Side-chain changes in a minibinder against TATA-box-binding protein

The starting design was a 65-residue minibinder with two helices and three strands, modelled against TATA-box-binding protein.

Target: MGKMSLKVENVVASIDLHGEIDVEKVASKLDSVQYNPSVFPGAVYKMESFGVTFLIFYSGKLVCTGAKSVETIRKATEKLKRTLESMGMKFKGEPEIQVQNIVAAGDLGFGTLDLDIVALTLPNVEYEPEIFPGVVYRVRNSRMTILIFNSGKVVVSGARTEEDIRRAVEELTRDFEKYGLI

Starting design: MSDRELVERLAKVLKKVLKKEGHRVKPNVVLTDPGEFLIVFRSEKTGEIVALIYVNVKTVREAIQ

Predicted complex (target, then binder):
Amino acid sequence: MGKMSLKVENVVASIDLHGEIDVEKVASKLDSVQYNPSVFPGAVYKMESFGVTFLIFYSGKLVCTGAKSVETIRKATEKLKRTLESMGMKFKGEPEIQVQNIVAAGDLGFGTLDLDIVALTLPNVEYEPEIFPGVVYRVRNSRMTILIFNSGKVVVSGARTEEDIRRAVEELTRDFEKYGLI
Amino acid sequence: MSDRELVERLAKVLKKVLKKEGHRVKPNVVLTDPGEFLIVFRSEKTGEIVALIYVNVKTVREAIQ
């Protein structure tokens, strides 16, 4: 990363195990599972050995968060698959893992910002300070969002690669220059 | 303000952003570890996940000065 002190905080992946999951059985047999289907259809499972959390759905689809690398996700997914198989579930082929979100946070060197001015000046932003005290900037033609705070710190979300993070930062920096914010 | 409330407020703003892009979604704020949340946006039409936003509350609070 090497960009003005941005650090990767988290890698979120979606996973397809290619087989149905008996989510109620998972919730009854595993420790560290939260499951309330009236609120959220997936079981929330903390796999402490890898320091990750899985969202587990009946369809055989998972979401994994809390990892800092894809390799951790792969290993944790293999362990979960084996655990589910020991409970009698069956899956076809290898898990399909897709990185959906790399989150990075840090400082781009903008200094302290007046977010009212930022929001009036930049296109493609949403700012409702009575609701949330950050500007939500939408990177054009992408899934990426940048949260911009009055300290000048940012959070980049929605990237799938480190190159995406660089592109998001470059686009935001260009807008700041174009509109005279720096 | 609680960690959950802060993240739910972010989710409301993000929902509005997604709506402007043509996505009608329902957010669920899921606690995944102390101080860490995943906002799961699901299509109101299909229930499929449209977006996943990780939030580290400490990072956000430290950024709000």

The binder's first helix lay along target E126, I131, F132 and V136. Its strands covered target V12, F40 and V44, with backbone hydrogen bonds to target T53 and N101, and its second helix and tail reached target F149. All structures and binding outcomes were computed, not measured in the lab. Each step changed the template, meaning the best design up to that point.

1. For binding to the target, E21L, H23Y and R42F together were predicted to be beneficial, and the variant became the template. Binder R42 had rested on target P41, whereas F42 also reached target F40, a natural partner for an aromatic ring. E21L gave up a salt bridge to target R138, binder K16 lost one to target E126, and position 23 made no steady contact either way. The added packing may have outweighed those losses, but no change was isolated.

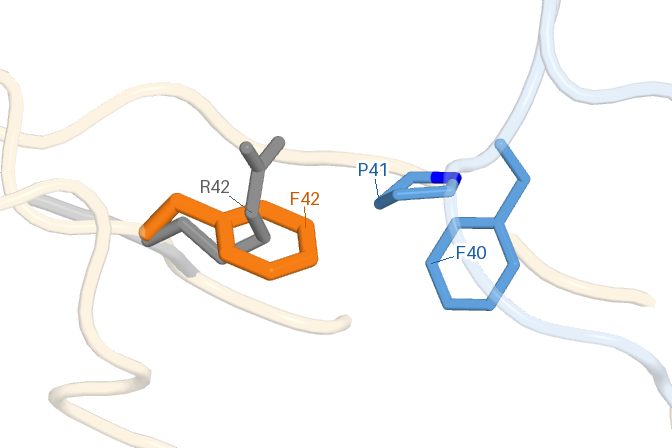
R42F beside target F40 and P41, with the old side chain gray, the new one orange and target residues blue. Each close-up shows one of several predicted models, with close polar atoms joined by dashes; the text follows the consensus of the predictions, so the two can differ.

2. With mutant A63I, predicted binding was greatly diminished. Like alanine, isoleucine sat against target F149 and K153 and kept a backbone hydrogen bond to target S151, but binder V60 lost contact with target F132. The branched side chain may have nudged the second helix out of place.

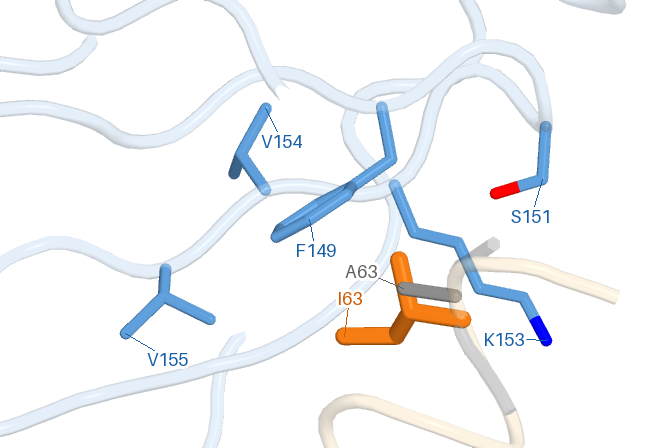
A63I with target F149, S151, K153, V154 and V155.

3. The short version for L31W and L52M: likely much worse binding. Binder position 31 only grazed the target before and after. M52 kept leucine's contacts with target V12, V63 and Q100 and its backbone bond to target N101, so the contacts did not explain the drop.

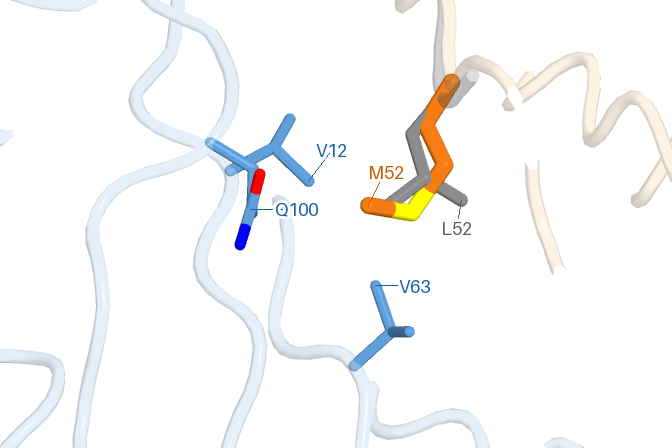
L52M with target V12, V63 and Q100.

4. Relative to the template, L10M and T59H seemed, in the model, to strongly disfavor complex formation. Binder position 10 stayed against target F132 and L147. H59 still touched target E9 but lacked the hydrogen bond threonine had made to it, a plausible cost that could not be separated from the methionine's effect.

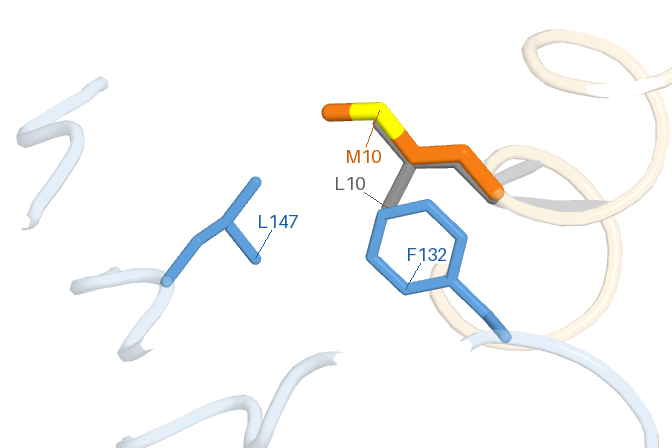
L10M with target F132 and L147.

5. For predicted binding, K20R, V30W and Y54T were very harmful. Binder R20 kept the salt bridge to target E126 but brought its positive charge near target R138. The shorter T54 held target N10 and lost V103. W30 retained valine's partners, target F40 and V44, yet binder N28 lost target V39 and F40, perhaps through crowding. Any of the three could have contributed.

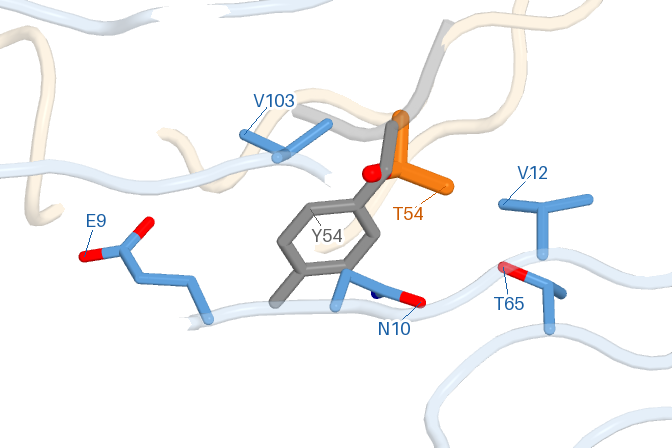
Y54T with target E9, N10, V12, T65 and V103.

6. With mutant I64A, predicted binding was essentially preserved, and the template stayed as it was. Alanine still reached target P133 and F149, suggesting that isoleucine's extra carbons added little in this binder loop.

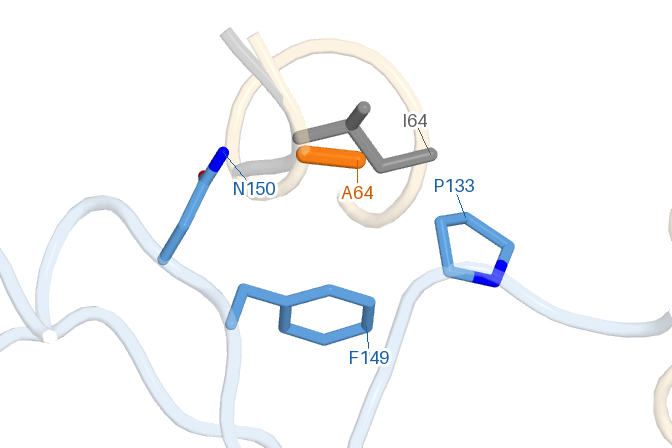
I64A with target P133, F149 and N150.

7. The short version for L38I, Y54W and Q65R: likely worse binding. Binder I38 kept target V12 but lost L55. W54 added target E9 to tyrosine's contacts, while binder T59 stopped packing against that glutamate. R65 engaged target N150 and S151 more fully than glutamine had. These gains apparently did not offset the losses.

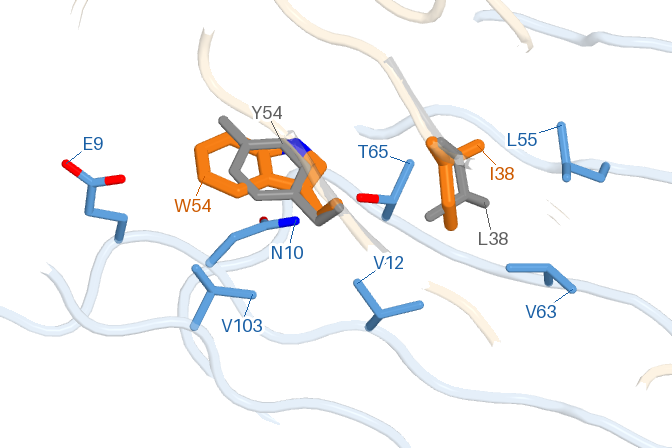
Y54W and L38I with target E9, N10, V12, L55, V63, T65 and V103.

8. Relative to the template, D33S and A51E were predicted to favor complex formation, and both were carried forward. Binder position 33 traded its salt bridge with target K46 for a hydrogen bond. A51 had made no steady contact, whereas E51 formed a salt bridge with target R143. That new charge pair was the more obvious explanation, though neither change was tried alone.

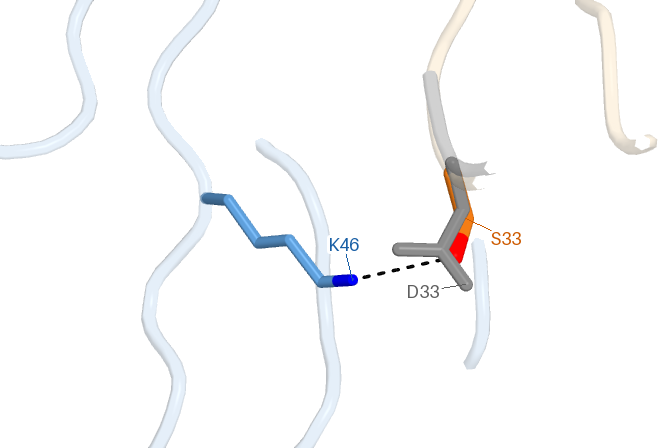
D33S with target K46.

9. For binding to the target, L31F and F42K were predicted to be very harmful. Binder L31 had only brushed target V44, while F42 had lain against target F40 and P41. The variant could not be placed reliably, so losing that aromatic packing remained only a possible cause.

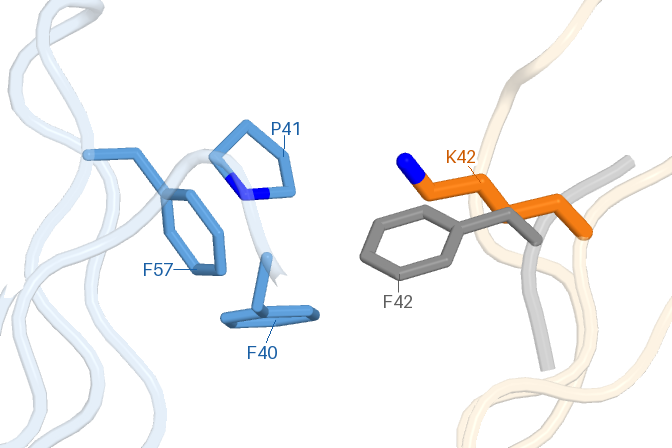
F42K with target F40, P41 and F57.

10. With mutant L6F and L14A, expected binding was sharply diminished. These leucines in the binder's first helix had covered target F132 and V136, respectively. Enlarging one and shrinking the other may have spoiled the helix's fit, but the modelled complex was too uncertain to show how.

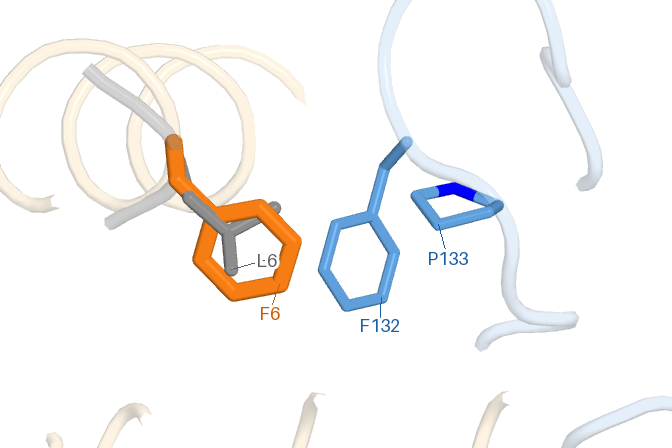
L6F with target F132 and P133.

11. The short version for A63W: likely much worse binding. Tryptophan kept alanine's contacts and added target A105, G106, V154 and V155, but binder T59 lost both its hydrogen bond and its packing with target E9. As with isoleucine, extra bulk here appeared to cost a neighbor on the same helix its contact.

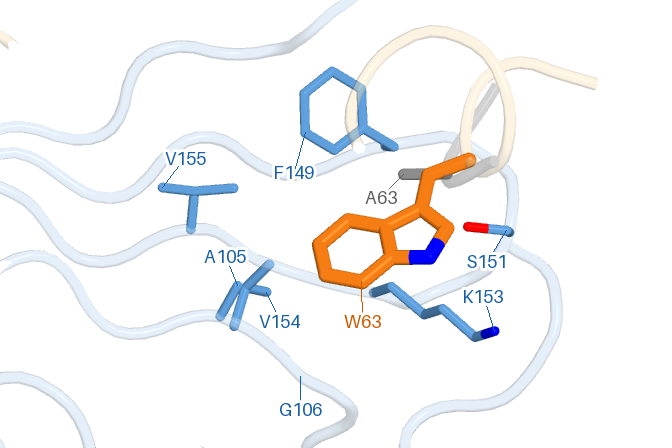
A63W with target A105, G106, F149, S151, K153, V154 and V155.

12. Relative to the template, K12F seemed to leave modelled complex formation about the same, and it was not kept. Either side chain lay against target I131, so the ring apparently offered little beyond lysine's aliphatic stem. In the binder's tail, the backbone bond to target N150 merely passed from Q65 to I64.

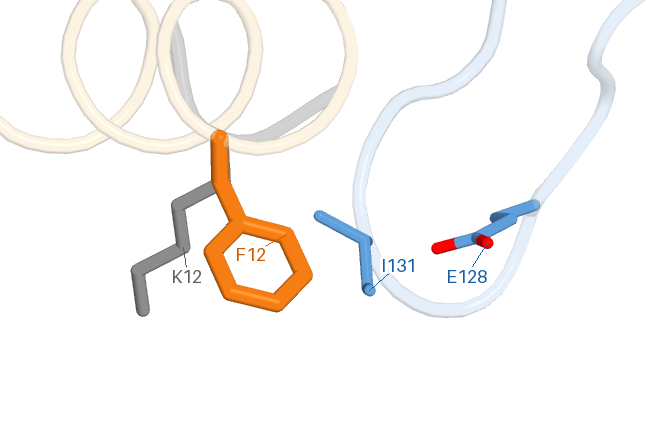
K12F with target E128 and I131.

13. For predicted binding, L10Q and F42I were harmful. Binder Q10 kept target F132 but lost L147, placing a polar amide on a hydrophobic patch. I42 only skimmed target F40 and P41, which phenylalanine had covered. Either loss could have accounted for the result.

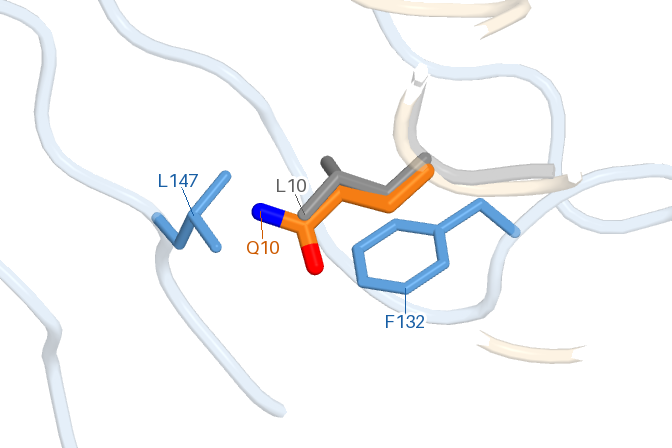
L10Q with target F132 and L147.

14. With mutant T32S, computed binding was diminished. Serine kept the backbone bond and packing with target T53 and even added a hydrogen bond to it, but no longer reached target T65. Threonine's methyl group was evidently worth more than the extra polar contact.

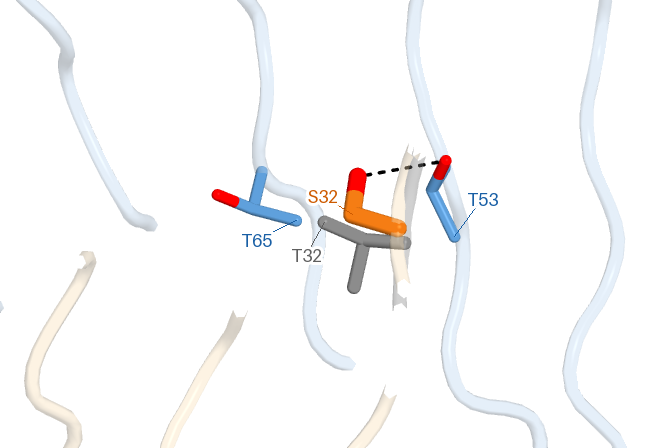
T32S with target T53 and T65.

15. The short version for I53Y: likely better binding, and the change was kept. On the binder's third strand, isoleucine had hardly reached target N101 and S157, whereas tyrosine settled against S157. The longer, flat side chain probably filled space that had been left open.

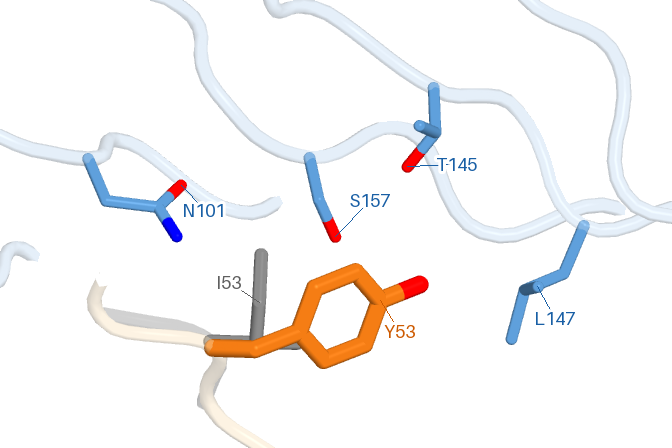
I53Y with target N101, T145, L147 and S157.

That variant was the best overall. It carried E21L, H23Y, D33S, R42F, A51E and I53Y, had a confidently modelled interface, and was predicted to bind far better than the starting design.

Final design: MSDRELVERLAKVLKKVLKKLGYRVKPNVVLTSPGEFLIVFFSEKTGEIVELYYVNVKTVREAIQ

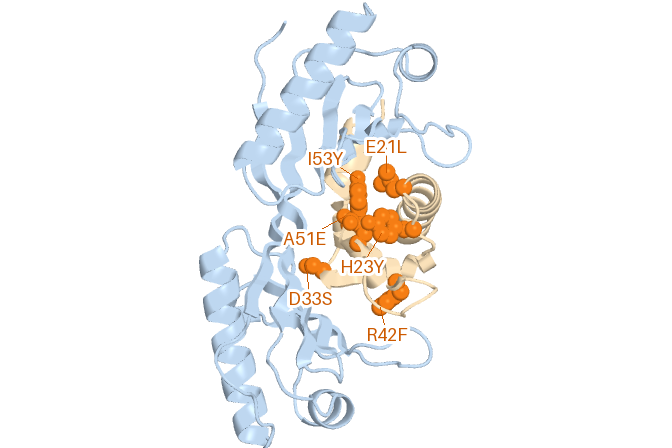
The final complex, with the target pale blue, the binder pale orange and side chains that differ from the start as orange spheres.

For this target, the predictions favored hydrophobic coverage held in place by polar contacts. Binder L6, L10 and V60 covered target F132, V30 and F42 met target F40, and L38 and L52 met target V12. Around them, the favored designs had binder E51 opposite target R143, K20 opposite target E126, T59 bonded to target E9, and Y54 spanning target N10 and V103. Support for these choices came from contacts or combined changes, so it was indirect.

Single changes gave the clearest preferences: on the binder, a small alanine at 63, threonine over serine at 32, and tyrosine over isoleucine at 53, with some latitude at 12 and 64. The predictions argued against bulk at 63 and, less certainly, against a polar residue at 10, giving up the aromatic ring at 42, or placing a large aromatic at 31. An added contact was not favored when it came at the expense of a well-fitted one nearby.